# Substitutions in a nanobody designed against Immunity protein 74

The starting design was a 116-residue nanobody set against a surface of strands and loops on bacterial Immunity protein 74.

Target sequence: MKITGTSSYILIEVDNKVVKVQGELLVNGFAAYTDTMKNWEPPHEKEVIDSAMKQKIIQEALDYTKDFQFKIEFV

Starting nanobody: EVQLVESGGGLVQPGRSLTLSCAASGFTFSDKLMGWYRQAPGKQRELVAAILDGKAVYADSVKGRFTISRDNAKNSIYLQMNSLRPEDTALYYCAASENFLRFGYWGQGTQVTVSS

The two are predicted to dock like this:
């Protein structure tokens, strides 16, 4: 898994696919808006991220960032 | 090799102002989360302020008094410290991300002492 981003969104790479999640930078972390996790980024934009895949991505991201100074909170 | 060099610390009276500077080299500056941390004797290192893409966030204890800024042309961040208090006395560190939201590069620190 690879996570990058800006102050307003993150890019979560799982295998060969990337999802863009809108959010905001806060003093104690990044609040990621889970209702923005709809489709994979190009070239996989026709694939929908269903509820099961969304929860899998969220759990893997939480595990990946558990020792970061800025935590990702999925809201 | 990544280098972060702080400057601008010193001894000041309560209520006065200081500006800290951090010059960065050895990495692509413009896309990094940058921040200021401080550590007072006997205390844990704490976040003071951080900046990414021109969005700044602040610890509650300094909000309204301190301002972080970034100059990508000079590969530098700054901390404007106004209305300084004795409890702001600490060693101030510049930090840069090595991984998104994970700070991995640190400066040597610059001492700020606010005498009462």
């Amino acid at each position: 898994m690879k996570i990058t981003g800006t102050s307003s969104y993150i890019l979560i790479e799982v295998d060969n696919k990337v999802v863009k999640v809108q959010g905001e930078l806060l003093v104690n972390g990044f609040a990621a808006y889970t209702d923005t996790m709809k489709n994979w980024e190009p070239p996989h934009e026709k694939e929908v991220i269903d509820s099961a895949m969304k929860q899998k991505i969220i759990q893997e991201a939480l595990d990946y960032t558990k020792d970061f100074q800025f935590k990702i909170e999925f809201v | 090799e990544v280098q972060l060099v702080e400057s601008g610390g010193g001894l000041v009276q309560p209520g006065r102002s200081l500006t800290l500077s951090c010059a960065a080299s050895g990495f692509t500056f413009s896309d990094k989360l940058m921040g200021w941390y401080r550590q007072a004797p006997g205390k844990q290192r704490e976040l003071v302020a951080a900046i990414l893409d021109g969005k700044a966030v602040y610890a509650d204890s300094v909000k309204g008094r301190f301002t972080i800024s970034r100059d990508n042309a000079k590969n530098s961040i700054y901390l404007q410290m106004n209305s300084l208090r004795p409890e702001d006395t600490a060693l101030y560190y510049c930090a840069a991300s090595e991984n998104f939201l994970r700070f991995g590069y640190w400066g040597q620190g610059t001492q700020v002492t606010v005498s009462s």

All structures and binding changes were computed, not measured, and reflect how a structure prediction model rated each interface. Numbering runs sequentially along each chain, without an antibody scheme.

The binder's L33, L47, L101 and F103 gathered around target F70, with which L101 also formed a backbone-to-backbone hydrogen bond. In CDR3, F100 lay against the target's N-terminal strands, while CDR2 covered target T6, S7 and L25 through V27. Each variant was made from the best design so far, called the parent.

## 1. D53H+F100H

Binder D53 had touched target T6 and hydrogen-bonded to the S7 backbone, while F100 covered target I3, T4, G5 and I10. The pair was predicted to weaken binding greatly, and no reliable pose emerged. Histidine may have been too polar to replace phenylalanine, but neither substitution was isolated.

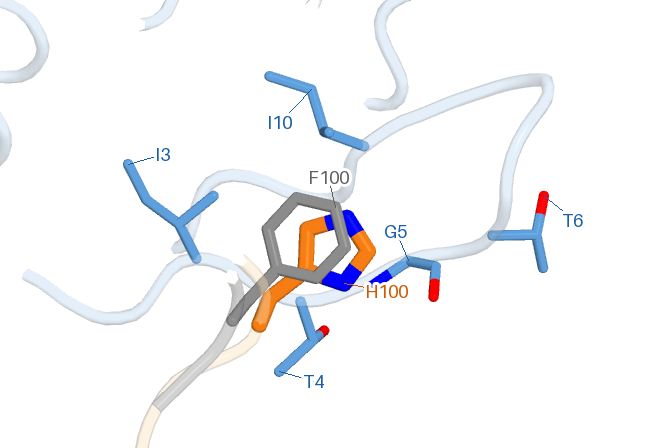
F100H beside target I3, G5 and I10, with the old side chain gray, the new one orange and target residues blue. Throughout, dashed lines are the polar contacts of just the one model drawn; the discussion ignores those that don't recur across predictions.

## 2. L33F+N99M+F100S+F103Y

L33 and F103 had contacted target F70, N99 had grazed target I3, Y64 and F68, and F100 had covered the strands. This variant was expected to be a much weaker binder and could not be placed confidently. Losing the F100 ring was one plausible cause among several.

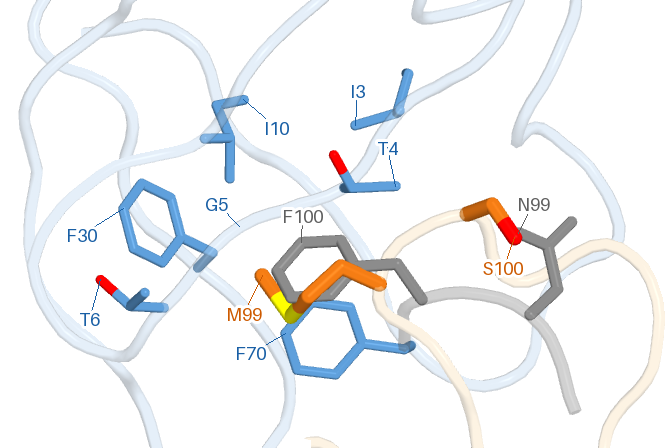
F100S and N99M with target I3, T4, G5, T6 and I10.

## 3. L33V

L33, in CDR1, had rested on target F70. Valine was predicted to weaken binding and left the pose uncertain. Its shorter, beta-branched side chain may have reached the ring less well.

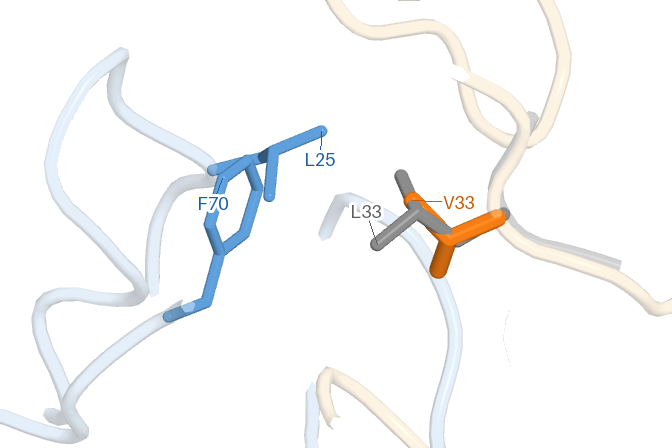
L33V beside target L25 and F70.

## 4. R102I+F103I

R102 had formed a salt bridge with target D67 and touched F68; F103 had lain against target Q69 and F70. A weaker binder was expected. The isoleucines still touched target F68 and Q69, but the salt bridge, the contact from position 103 to F70, and the backbone hydrogen bonds with Q69 and F70 disappeared. Any of these losses could have contributed.

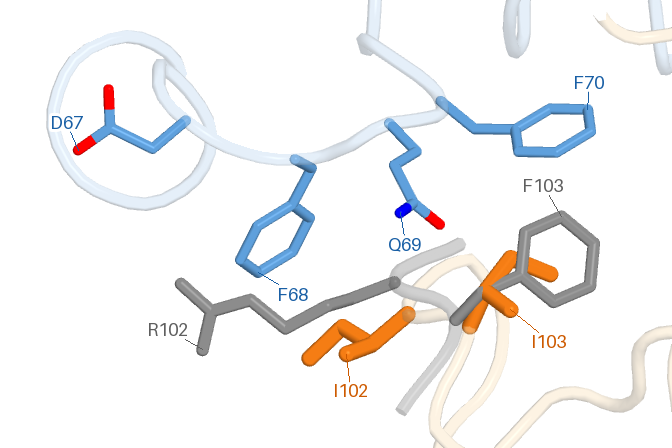
F103I and R102I with target D67, F68, Q69 and F70.

## 5. V57L+A59V

V57 had sat on target L25, L26 and V27, and A59 had just brushed V27. Together the substitutions were predicted to strengthen binding, and the variant became the parent. Both positions kept their partners, while binder L52 and L101 reached target L25 and K55 formed a salt bridge with target E24. The benefit may have come from a small resettling of the interface.

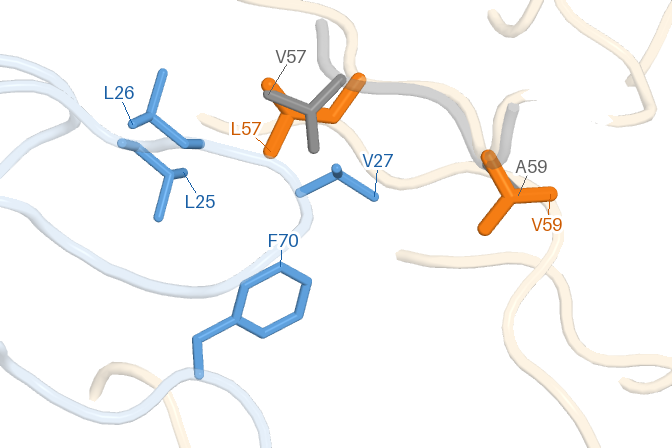
V57L and A59V beside target L25, L26 and V27.

## 6. F103V

F103 had contacted target Q69 and F70. With valine there, binding was predicted to weaken. Packing and the backbone hydrogen bond to Q69 survived, but the F70 contact did not. Isoleucine had lost it too, suggesting that this position needed the reach of a ring.

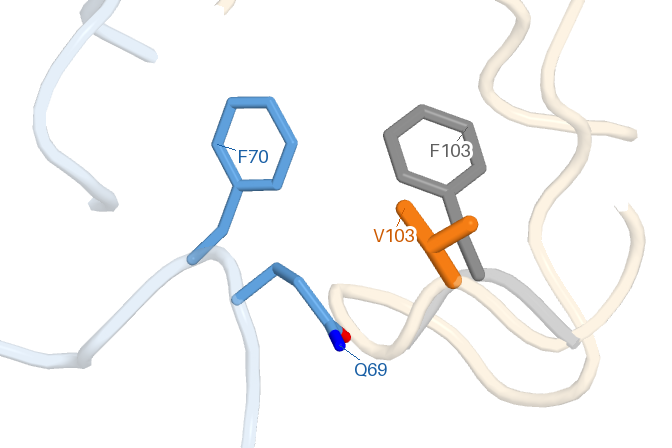
F103V beside target Q69 and F70.

## 7. L33F+A50V+F100Y+L101V

L33, A50 and L101 had all touched target F70, and F100 had covered the strands and target F68. The combination was expected to bind far more weakly and gave no dependable pose. Reshaping several neighbors of one ring may have spoiled their joint fit.

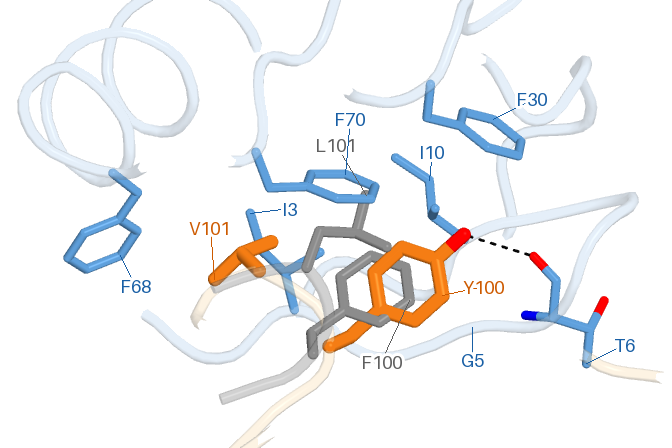
F100Y and L101V among target I3, I10, F30, F68 and F70.

## 8. N99R

N99 had made only glancing contact with target I3, Y64 and F68. Arginine was predicted to strengthen binding and was carried forward. It lay against Y64 and F68, probably because its long chain and flat, charged tip suited aromatic rings that asparagine scarcely reached.

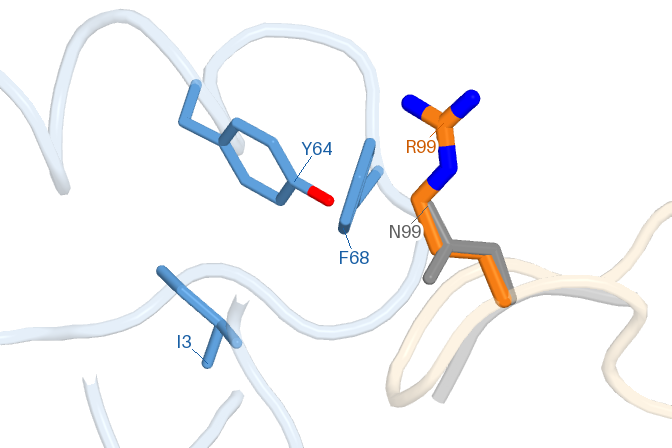
N99R beside target I3, Y64 and F68.

## 9. L52Y+L57F+R99N+R102K

L52 had touched target T6, S7 and L25, L57 had covered target L25 through V27, and both arginines had met target F68. Predicted binding fell sharply, with no trustworthy pose. Crowding in CDR2 may have compounded the reversal of N99R.

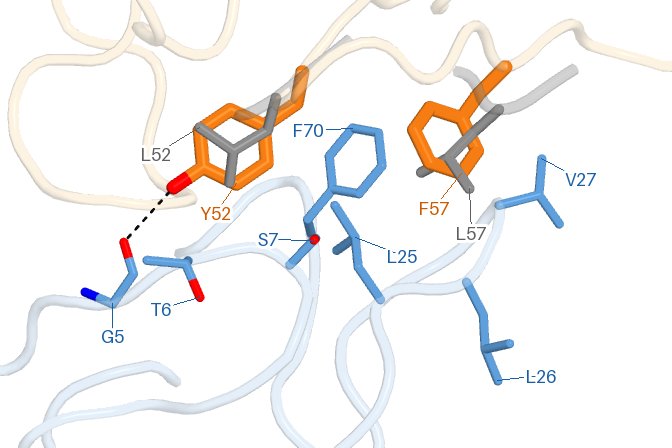
L52Y and L57F with target T6, S7, L25, L26 and V27.

## 10. K55W+L101M

K55 had touched target S7, paired with E24 and hydrogen-bonded to the L25 backbone; L101 had contacted target F70 and I72. The variant was expected to be a much weaker binder, and its placement was unresolved. Tryptophan could not supply lysine's charge, although methionine may also have fitted poorly.

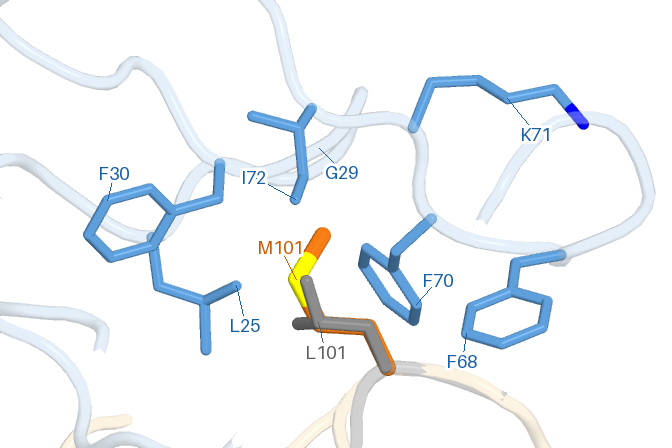
L101M among target L25, F30, F70 and I72.

## 11. R99V

R99 had lain against target Y64 and F68. Valine left predicted binding essentially unchanged, and the parent was retained. V99 touched only F68, suggesting that firm contact with this ring mattered more than a positive charge.

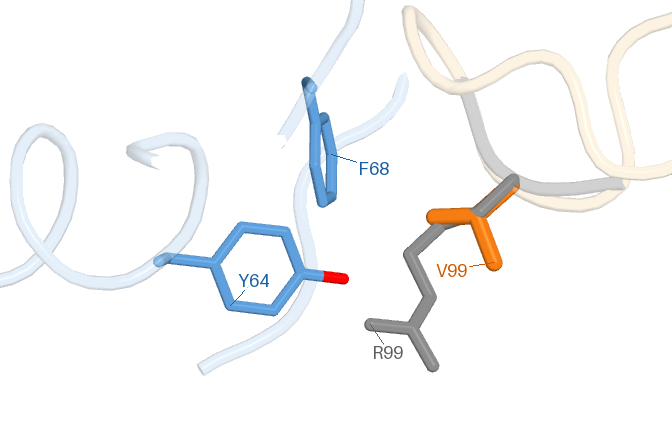
R99V beside target Y64 and F68.

## 12. A50F+F100Y

A50 had skimmed target F70, and F100 had covered target I3 through T6 and I10. The pair was predicted to weaken binding. F50 reached target L25, V27 and F70, and Y100 hydrogen-bonded to the target T6 backbone. However, R99 lost its aromatic partners and L101 its backbone bond to target F70, so the added bulk may have displaced CDR3.

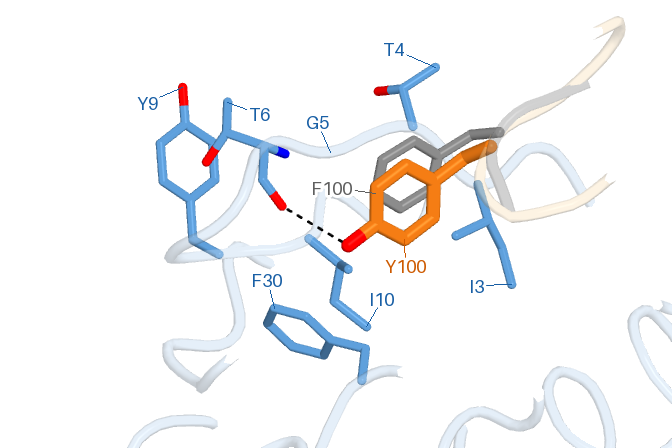
F100Y with target I3, T4, G5, T6 and I10.

## 13. L101F

L101 had nestled against target F70 and I72. Phenylalanine was expected to make a far weaker binder. Yet it kept those contacts and the backbone bond and added target I10, L25 and F30, while R99 lost target Y64. The contacts did not readily explain so large a drop; strain in a tight site was one possibility.

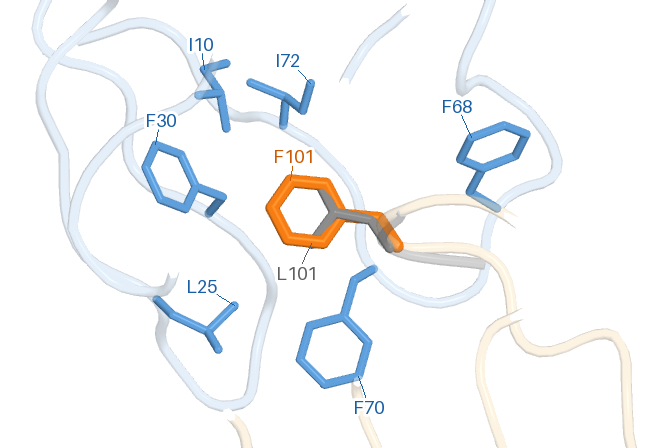
L101F among target I10, L25, F30, F70 and I72.

## 14. L57V+S97A+E98L+R102N

L57 had covered target L25 through V27 and R102 had touched target F68, whereas S97 and E98 had no consistent target partners. This variant was expected to be a stronger binder and became the parent. Contacts at the substituted positions were unchanged, but binder L33 gained target L25, and L47 and A50 gained target F70, while some CDR2 and F100 contacts lapsed. An indirect effect on loop shape was plausible, though no single substitution could be credited.

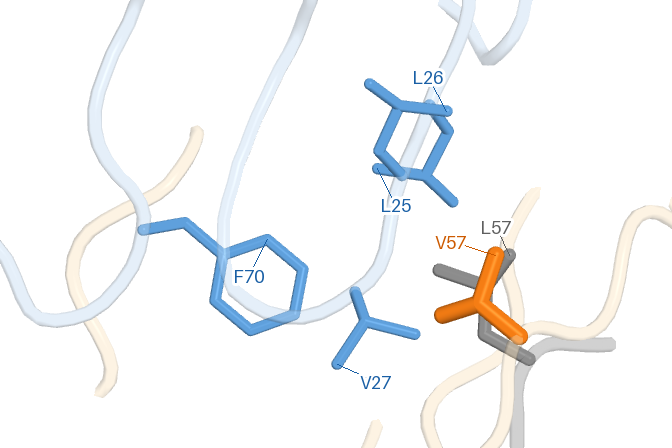
L57V beside target L25, L26 and V27.

## 15. V57Y

The restored V57 had rested on target L25, L26 and V27. Tyrosine was predicted to weaken binding greatly. It kept the same partners, but binder L33, A50 and D53 lost their packing against target L25, F70 and T6, respectively. A site that accepted valine and leucine was perhaps propped open by the ring.

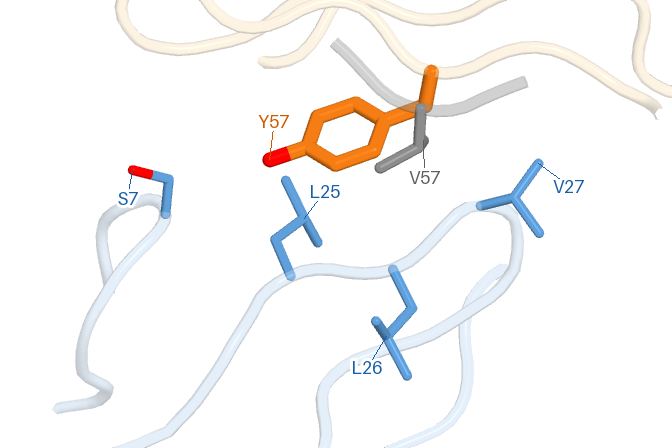
V57Y with target S7, L25, L26 and V27.

## 16. L52Y

L52 had touched target T6. A much weaker binder was predicted. Tyrosine added contact with target S7 and a hydrogen bond to the G5 backbone, but binder L33, A50 and D53 suffered the same losses as with V57Y. Local gains apparently came at the expense of the wider fit.

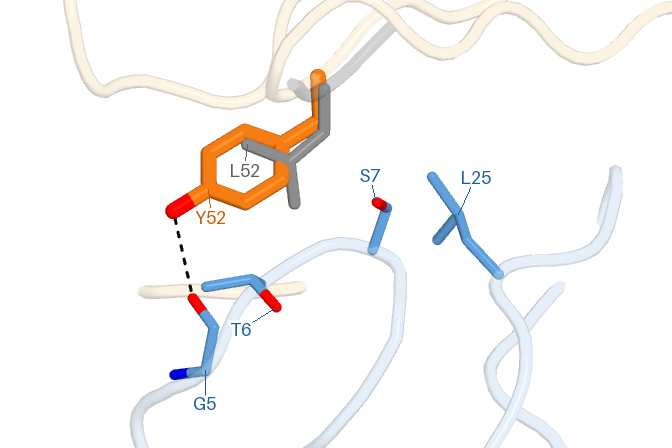
L52Y beside target G5, T6, S7 and L25.

## 17. L33W+A50V+Y58W+R99K

L33 and A50 had contacted target F70, Y58 had grazed target V27, and R99 had hydrogen-bonded to target Y64. The substitutions were predicted to weaken binding severely, and the complex could not be modelled with confidence. Crowding around F70 was a possible cause, but was not isolated.

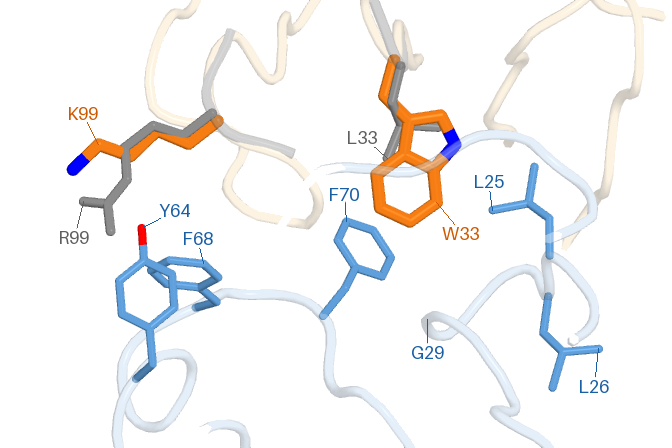
L33W and R99K with target L25, Y64, F68 and F70.

## The final design and the target's preferences

Variant 14 was the best overall, differing from the start by A59V+S97A+E98L+N99R+R102N. Its interface was confidently modelled, and it was expected to be a much stronger binder than the starting design.

Final nanobody: EVQLVESGGGLVQPGRSLTLSCAASGFTFSDKLMGWYRQAPGKQRELVAAILDGKAVYVDSVKGRFTISRDNAKNSIYLQMNSLRPEDTALYYCAAALRFLNFGYWGQGTQVTVSS

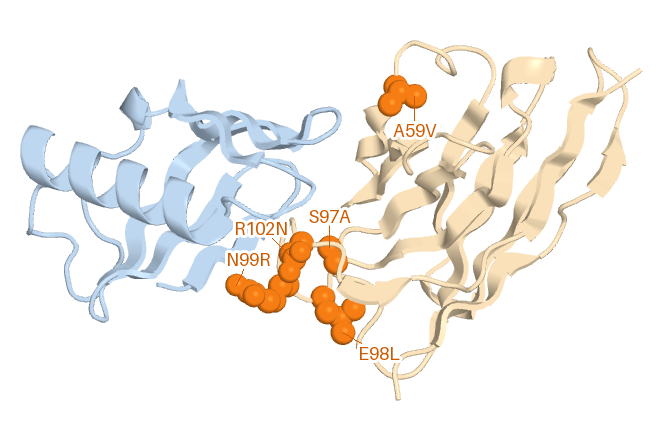
The final complex, with the target pale blue, the binder pale orange and side chains that differ from the start as orange spheres.

The predictions favored a close hydrophobic fit around target F70, supplied by binder L33, L47, A50, L101 and F103, together with backbone hydrogen bonds from CDR3 to target Q69 and F70. Single substitutions supported leucine at 33 and 101 and phenylalanine at 103. Position 99 did best with a side chain that engaged target F68, whether arginine or valine. Binder F100 on the target strands and the polar D53 and K55 near target S7 were retained, though they were only ever replaced in combinations. Position 102 did not need a charge.

Along target T6 and L25 through V27, the predictions favored modest aliphatic side chains: leucine at binder position 52 and valine or leucine at 57. They disfavored shortening 33 or 103, and strongly disfavored the aromatic residues tried at 52, 57 and 101, even when a ring made additional contacts.